# Designing a minibinder against a viral terminase

The target is a terminase from a viral metagenome, or possibly one domain of it.

Target sequence: MTSLEPGIHIVSIMELKQVRKQSKKPVTVYFINRRKYFQPYPDTMKRYDNIYRRFSSKDPENRRRIAMDGSSYENMYRRKIMNTGRALAKMRTMAEKSREKPVYLVSENDFPDARIIKEIVEAQIGNEVW

Starting binder sequence: MLKREDELSPEDREAVRRVDAAFDIAQDALDELERLDPTAGEGEVEAIHRLMKQAISIMIDLTELRARIRR

In silico complex, binder last:
């Protein structure tokens, strides 16, 4: 069951459809992977892809884990987002809206992008509340 | 498990490109409506919200279509 409470919520497409039916107003939603300023550095993706292809005979989940670790994906993604003014401005907007209404993040792939954004936004909310 | 871009046929890659282009148009429409919403008069708010919901619905449907193409 998807929350209708204020805050940052990561949802699947199916969860978003359910929330839409329950909400009188248009939902506040961000499709994370559709905006360039929320995409990883191209070099990070290149390194990830090279590692992923190198182990093509491995189990898919293990291939993803090896490629994530070898590319330092999470660290490089955080670095990219924190160095991108447009992303920071958008996350500030997310934080502001999330105090009064639910904000939904849709992740369209198996990468941790939405989770990392949620962590950054929630850290900002915590600092600003006090 | 969804196919990666390099695993798609040329025809499926083109279809994904077209779906992504359509998504961008709907997203841009939603962005403009969001800017209009705070300044809307009471008689216009309902229409703007209806249009925002329609744009979101299109974006959802396009996301599902994209996934279907990549299976």
């Amino acid at each position: 069951m998807t929350s209708l409470e204020p805050g940052i919520h990561i949802v699947s497409i199916m969860e978003l459809k359910q929330v839409r039916k329950q909400s009188k107003k248009p939902v506040t939603v961000y499709f994370i992977n559709r905006r360039k300023y929320f995409q990883p550095y191209p070099d990070t993706m290149k390194r990830y892809d090279n590692i992923y292809r190198r182990f093509s005979s491995k189990d898919p989940e293990n291939r993803r884990r090896i490629a994530m670790d070898g590319s330092s994906y999470e660290n490089m993604y955080r670095r990219k987002i924190m160095n991108t003014g447009r992303a920071l401005a958008k996350m500030r907007t997310m934080a502001e809206k999330s105090r009064e209404k639910p904000v939904y993040l849709v992740s369209e792939n198996d990468f941790p992008d939405a989770r990392i954004i949620k962590e950054i936004v929630e850290a900002q909310i915590g600092n600003e509340v006090w | 498990m969804l196919k990666r871009e390099d695993e798609l046929s040329p025809e499926d890659r083109e279809a994904v490109r077209r779906v992504d282009a359509a998504f961008d148009i709907a997203q841009d429409a939603l962005d403009e409506l969001e800017r209009l919403d705070p300044t809307a008069g009471e008689g216009e708010v309902e229409a703007i919200h209806r249009l925002m919901k329609q744009a979101i619905s299109i974006m959802i449907d396009l996301t599902e279509l994209r996934a279907r193409i990549r299976r």

All structures and effects on binding described here are computed predictions, not measurements.

## Aspartate 6 to asparagine

The binder's loop residue Asp6 only grazes the target's Arg53. Does its charge matter?

The substitution is predicted to be neutral. Asn6 grazes Arg53 too, so the charge probably adds little here. The starting design remains the template, the design on which each variant is built.

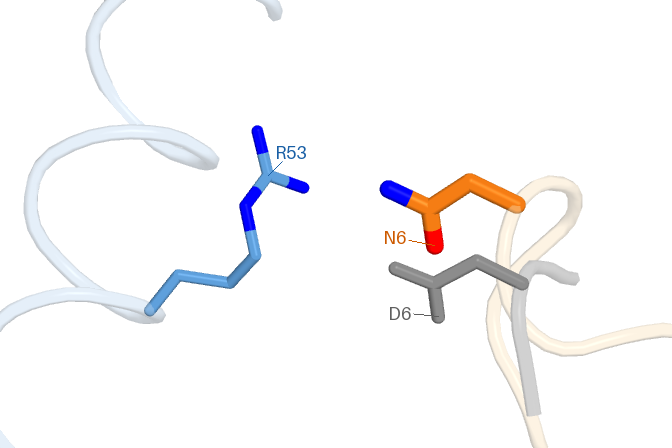
Aspartate 6 to asparagine near Arg53, with the old side chain gray, the new one orange and target residues blue. Dashes in these pictures mark polar contacts in a single prediction; a bond that most other predictions lack is treated as absent in the text.

## Histidine 49 to isoleucine, serine 57 to alanine

In the binder's second helix, His49 rests against the target's Pro26, and Ser57 hydrogen-bonds to its Arg20. What happens when both become nonpolar?

The pair is predicted to be deleterious and is dropped. Ile49 still meets Pro26, but Ala57 hardly reaches Arg20. Losing the serine's hydrogen bond may be the cost, though the two substitutions are not tested separately.

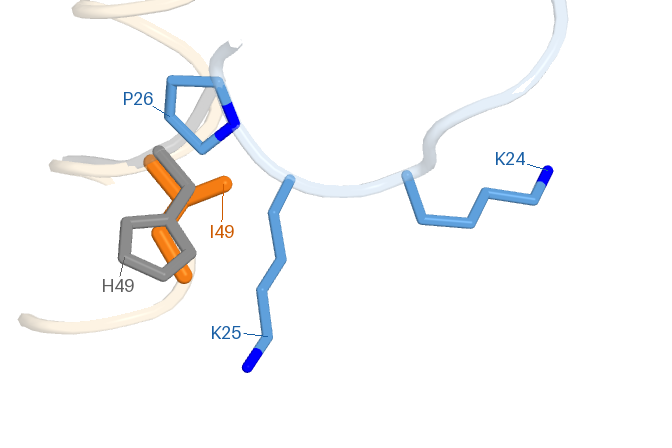
Histidine 49 to isoleucine, with target Lys24, Lys25 and Pro26.

## Glutamine 27 to glutamate, proline 38 to glutamate

In the binder's first helix, Gln27 lies against the target's Arg35, while Pro38 makes no lasting contact. How do two added negative charges fare?

This variant is predicted to be beneficial and becomes the template. Glu27 forms a salt bridge with Arg35, as does binder Asp24, while binder Asp31 switches from Arg35 to the target's Lys90. Glu38 makes no lasting contact. A better charge match with this basic patch is plausible, but neither substitution can be credited alone.

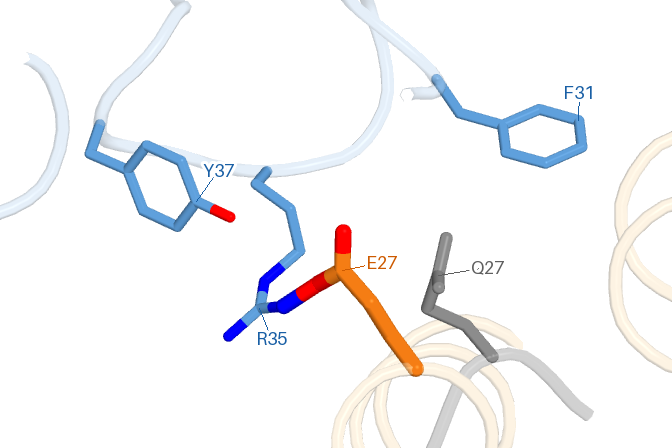
Glutamine 27 to glutamate, with target Phe31, Arg35 and Tyr37.

## Isoleucine 56 to glutamine

Ile56, in the binder's second helix, sits against the target's Arg20, Val27 and Val29. Can a polar residue serve here?

The prediction is neutral, and the template keeps isoleucine. Gln56 hydrogen-bonds to Arg20 and the Val27 backbone while still touching Val29, perhaps offsetting lost hydrophobic packing.

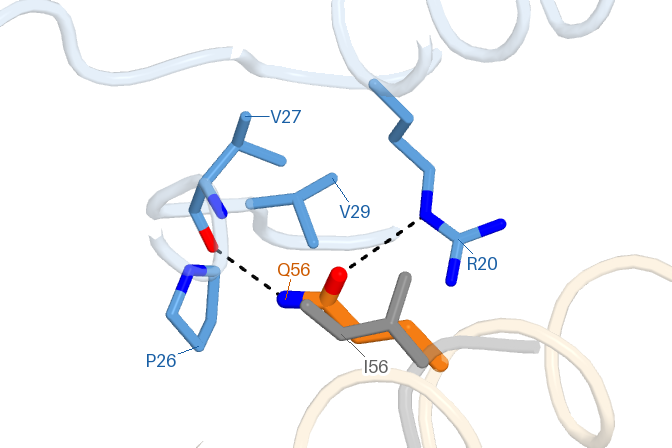
Isoleucine 56 to glutamine, with target Arg20, Pro26, Val27 and Val29.

## Glutamate 34 to aspartate, threonine 63 to glutamate

The binder's Glu34 pairs with the target's Lys97. Its Thr63 touches target Ile13 and Glu108 and hydrogen-bonds to Arg34. What comes of shortening one acid and adding another?

Together they are predicted to be neutral, so neither is kept. Asp34 holds on to Lys97, and Glu63 forms a salt bridge with Arg34 while touching Ile13 and Phe31. Binder Ile60 loses contact with Phe31, so gains and losses may cancel.

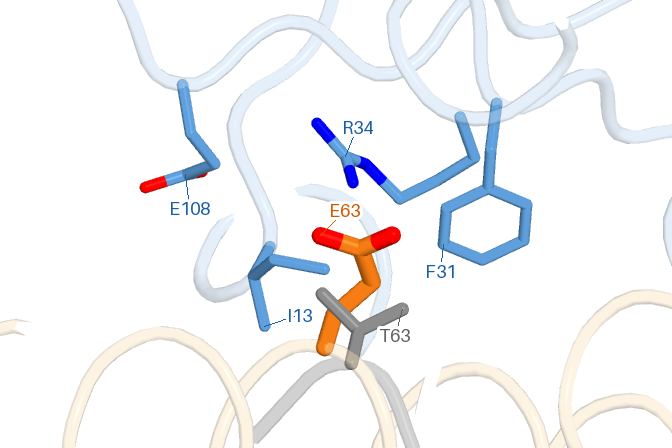
Threonine 63 to glutamate, with target Ile13, Phe31, Arg34 and Glu108.

## Aspartate 24 to alanine

Asp24, in the binder's first helix, lies against the target's Arg35 and forms a salt bridge with it. What does removing this charge do?

It is predicted to be beneficial, and the variant becomes the template. Ala24 still touches Arg35, while binder Glu27 gains contact with target Tyr37 and binder Asp31 pairs with target Arg86. Thinning a crowded row of acids may let the others find better positions.

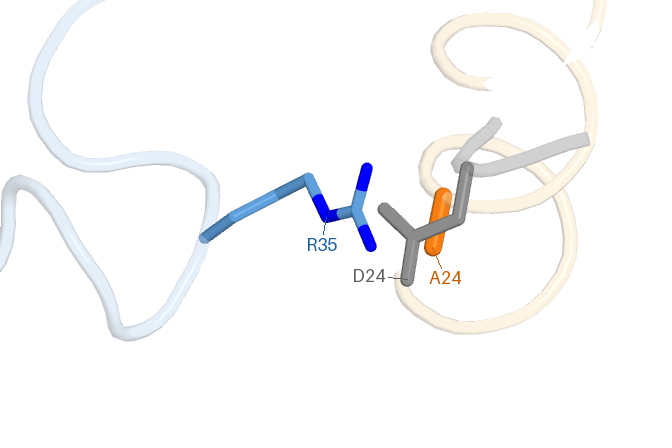
Aspartate 24 to alanine, with target Arg35.

## Glutamate 27 to glutamine

The binder's Glu27 now forms salt bridges with the target's Arg35 and Arg86 and hydrogen-bonds to Tyr37. Can the original amide do the same job?

The reversal is predicted to be deleterious and is discarded. Gln27 merely rests on Arg35, and binder Phe23, Ala24 and Asp28 all lose their contacts with that arginine. The carboxylate seems to help organize this patch.

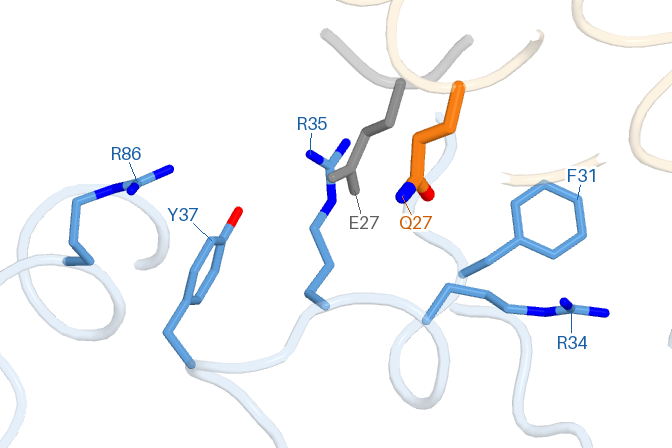
Glutamate 27 to glutamine, with target Phe31, Arg34, Arg35, Tyr37 and Arg86.

## Aspartate 28 to leucine

Next along the binder helix, Asp28 also pairs with the target's Arg35 and Arg86. How does a hydrophobic side chain compare?

Leucine is predicted to be deleterious, so aspartate stays. Leu28 finds no stable partner, and binder Phe23 and Ala24 come away from Arg35. This position probably needs charge to engage the arginines.

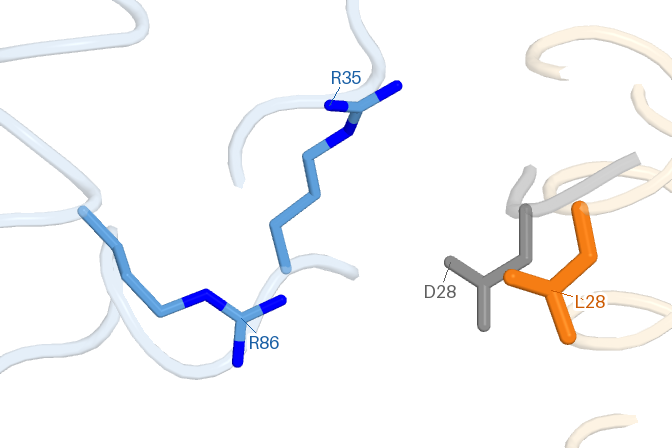
Aspartate 28 to leucine, with target Arg35 and Arg86.

## Phenylalanine 23 to methionine

Phe23, in the binder's first helix, nestles against the target's Phe31, Arg34 and Arg35. Will a flexible hydrophobic chain do as well?

The predicted effect is deleterious, and the template is unchanged. Met23 reaches Phe31 and Arg34 but misses Arg35. A flat, nonpolar ring likely fits better among the aromatic and arginine side chains.

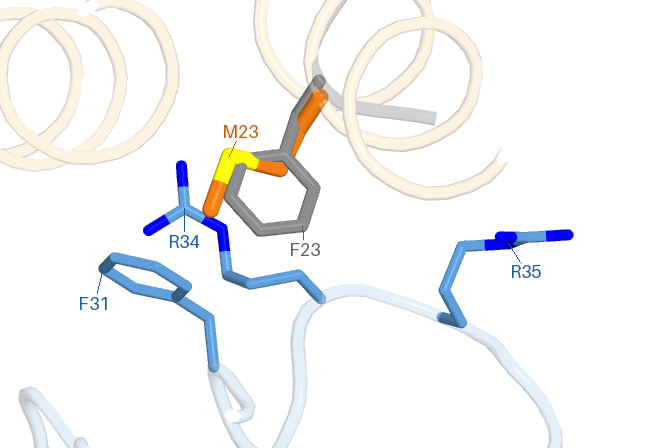
Phenylalanine 23 to methionine, with target Phe31, Arg34 and Arg35.

## Phenylalanine 23 to glutamine, serine 57 to asparagine

The binder's Phe23 contacts target Phe31, Arg34 and Arg35, and its Ser57 bonds to target Arg20. What if both become amides?

This variant is predicted to be strongly deleterious and is set aside. Asn57 preserves the hydrogen bond to Arg20. Gln23 hydrogen-bonds to Arg34 but abandons Phe31 and Arg35, making lost packing the likelier cause, though the asparagine may contribute.

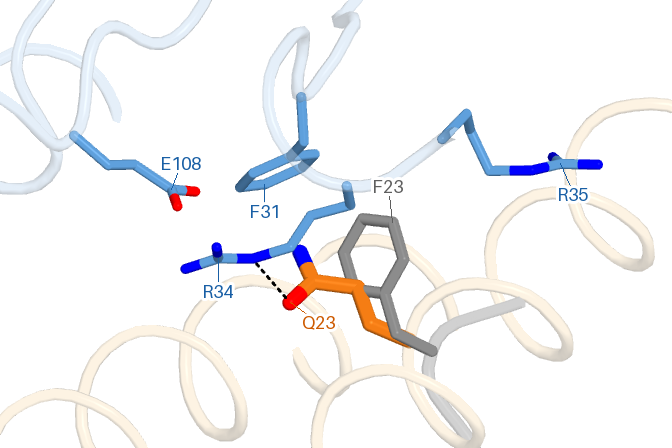
Phenylalanine 23 to glutamine, with target Phe31, Arg34, Arg35 and Glu108.

## Histidine 49 to glutamine

The binder's His49 leans on the target's Pro26. Does that contact need a ring?

Glutamine is predicted to be neutral and is not adopted. Gln49 leans on Pro26 too, suggesting an undemanding contact.

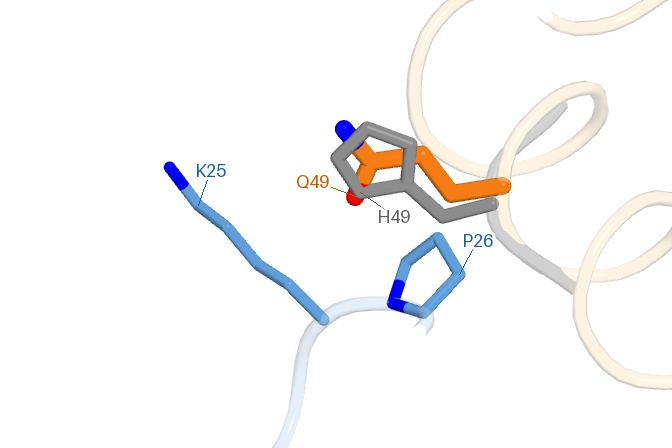
Histidine 49 to glutamine, with target Lys25 and Pro26.

## Glutamate 27 to asparagine, lysine 53 to glutamate

Binder Glu27 engages the target's Arg35, Tyr37 and Arg86. Binder Lys53 lies along target Lys25 and Pro26, bonds to the Lys24 backbone, and bonds through its own backbone to Arg20. What follows from moving a negative charge between the helices?

The combination is predicted to be neutral, and the template stands. Asn27 retains only its packing on Arg35. Glu53 gives up Lys24 and Lys25 but gains a salt bridge with Arg20, which may compensate for the loss at position 27.

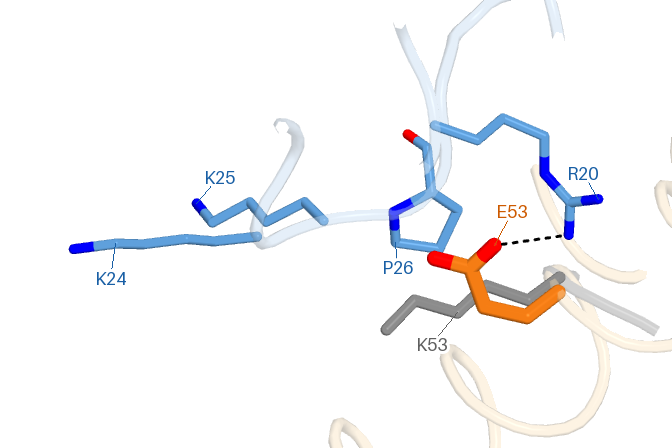
Lysine 53 to glutamate, with target Arg20, Lys24, Lys25 and Pro26.

## Methionine 52 to histidine

Met52, in the binder's second helix, presses on the target's Pro26. Can a polar ring take its place?

Histidine is predicted to be strongly deleterious, so methionine remains. His52 touches both Pro26 and Val27, yet binder Phe23 and Ala24 lose Arg35. The local contacts do not explain so large a penalty, although a rigid, polar ring might shift how the binder sits.

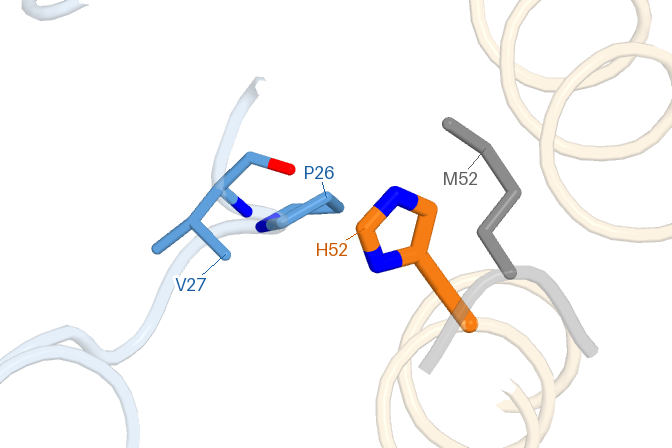
Methionine 52 to histidine, with target Pro26 and Val27.

## Arginine 4 to valine, phenylalanine 23 to tyrosine

The binder's loop residue Arg4 pairs with the target's Asp49 and touches Tyr52, while its Phe23 meets target Phe31, Arg34 and Arg35. What do a shorter side chain and an added hydroxyl bring?

The prediction is strongly deleterious, and both are discarded. Val4 has no lasting contact, and Tyr23 keeps only Arg34. Either the lost salt bridge or a poorly accommodated hydroxyl could be responsible.

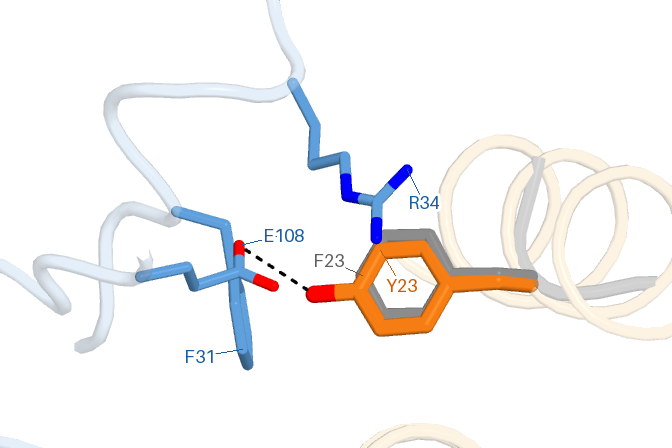
Phenylalanine 23 to tyrosine, with target Phe31, Arg34 and Glu108, and the old binder laid onto the new pose.

## Arginine 4 to lysine, isoleucine 60 to phenylalanine

Binder Arg4 engages target Asp49 and Tyr52. Ile60, in the binder's second helix, fits among target Ile13, Leu16, Arg20 and Phe31. Is it enough to conserve charge at one and hydrophobicity at the other?

The pair is predicted to be strongly deleterious and is not kept. Lys4 holds neither partner, and Phe60 trades Phe31 for Lys17. Shape may matter at both sites, but their shares cannot be separated.

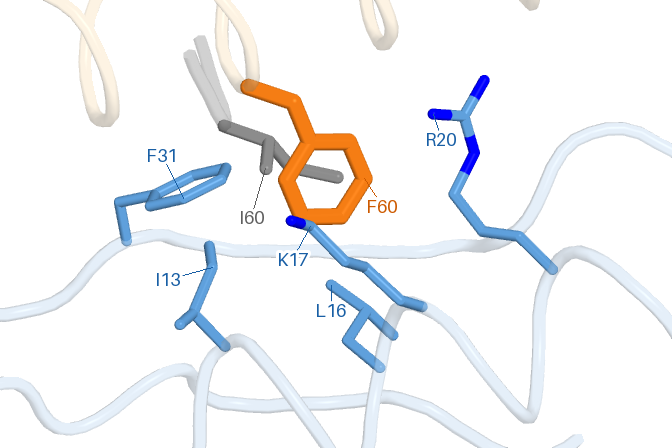
Isoleucine 60 to phenylalanine, with target Ile13, Leu16, Lys17, Arg20 and Phe31.

## Aspartate 31 to tyrosine

The binder's Asp31 forms salt bridges with the target's Arg86 and Lys90. Could an aromatic ring suit these basic residues?

Tyrosine is predicted to be deleterious, leaving the template as it is. Tyr31 lies against Lys90, but the salt bridges vanish and binder Glu27 loses target Tyr37. Packing apparently cannot replace charge pairing here.

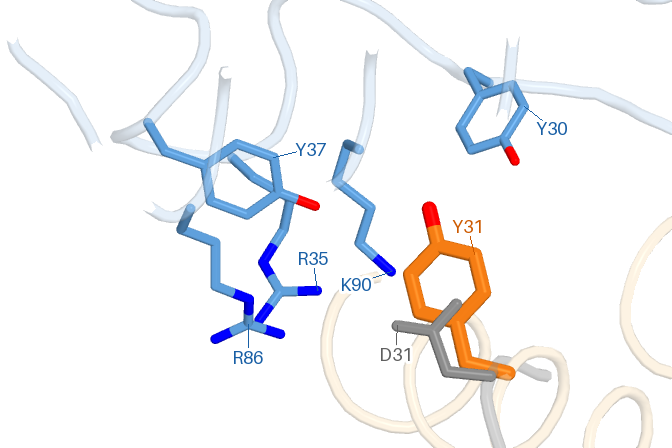
Aspartate 31 to tyrosine, with target Tyr30, Arg35, Tyr37, Arg86 and Lys90.

## Histidine 49 to arginine

Binder His49 touches the target's Pro26, next to Lys25. How does a positive charge fare there?

It is predicted to be neutral, and histidine stays. Arg49 keeps the Pro26 contact despite approaching the like-charged Lys25, perhaps because solvent screens the repulsion.

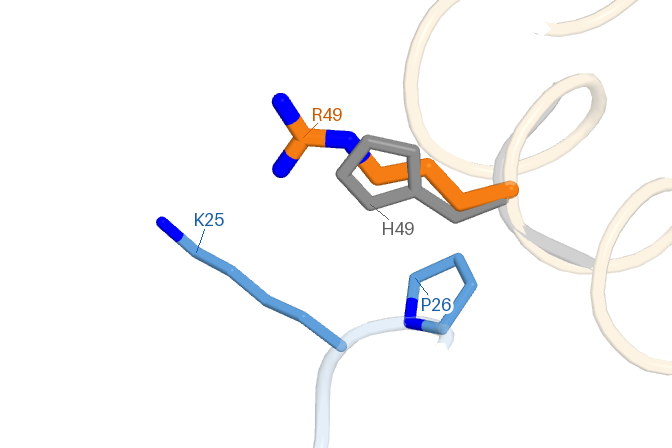
Histidine 49 to arginine, with target Lys25 and Pro26.

## Alanine 24 to aspartate, lysine 53 to glutamate

The binder's Ala24 touches target Arg35, and its Lys53 runs along target Lys24 to Pro26. What do acids at both positions do?

This variant is predicted to be deleterious and is dropped. Asp24 pairs with Arg35 and Glu53 with Arg20, but binder Glu27 loses its packing on Tyr37 and binder Asp31 loses Arg86. Those contacts arrived with Ala24, so restoring aspartate is the likelier cause.

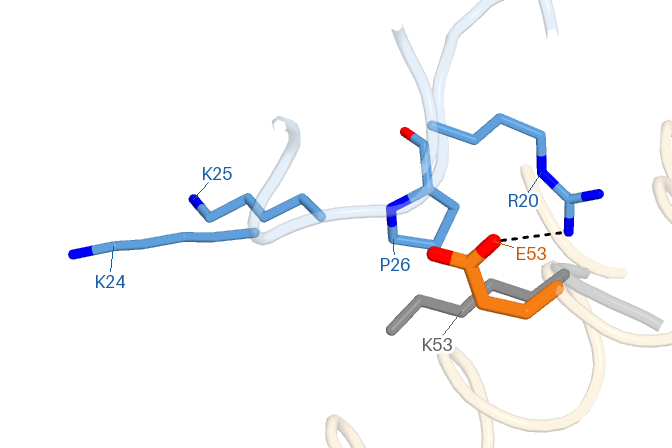
Lysine 53 to glutamate, with target Arg20, Lys24, Lys25 and Pro26.

## The final design

The best design carries glutamine 27 to glutamate, proline 38 to glutamate and aspartate 24 to alanine. Together they are predicted to be strongly beneficial relative to the start, and the modelled interface is confident.

Final binder sequence: MLKREDELSPEDREAVRRVDAAFAIAEDALDELERLDETAGEGEVEAIHRLMKQAISIMIDLTELRARIRR

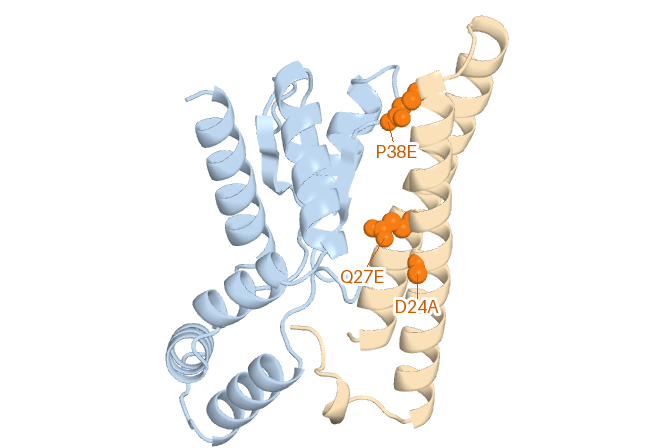
The final complex, with the target pale blue, the binder pale orange and side chains that differ from the start as orange spheres.

## What this target wants

On the binder's first helix, the predictions favor acids at positions 27, 28 and 31, facing the target's Arg35, Arg86 and Lys90. They prefer alanine to another acid at 24, and phenylalanine at 23 against target Phe31, Arg34 and Arg35.

On the second helix, they favor methionine over histidine at 52, against target Pro26. Paired substitutions suggest, less firmly, keeping isoleucine at 60, a hydrogen-bonding side chain at 57 and arginine at loop position 4. Binder position 49 tolerates glutamine or arginine, and 56 tolerates glutamine.

The predictions argue against replacing Phe23 or putting hydrophobic residues at 28 or 31. They also caution against adding acids indiscriminately, since a new salt bridge can come at the expense of neighboring contacts.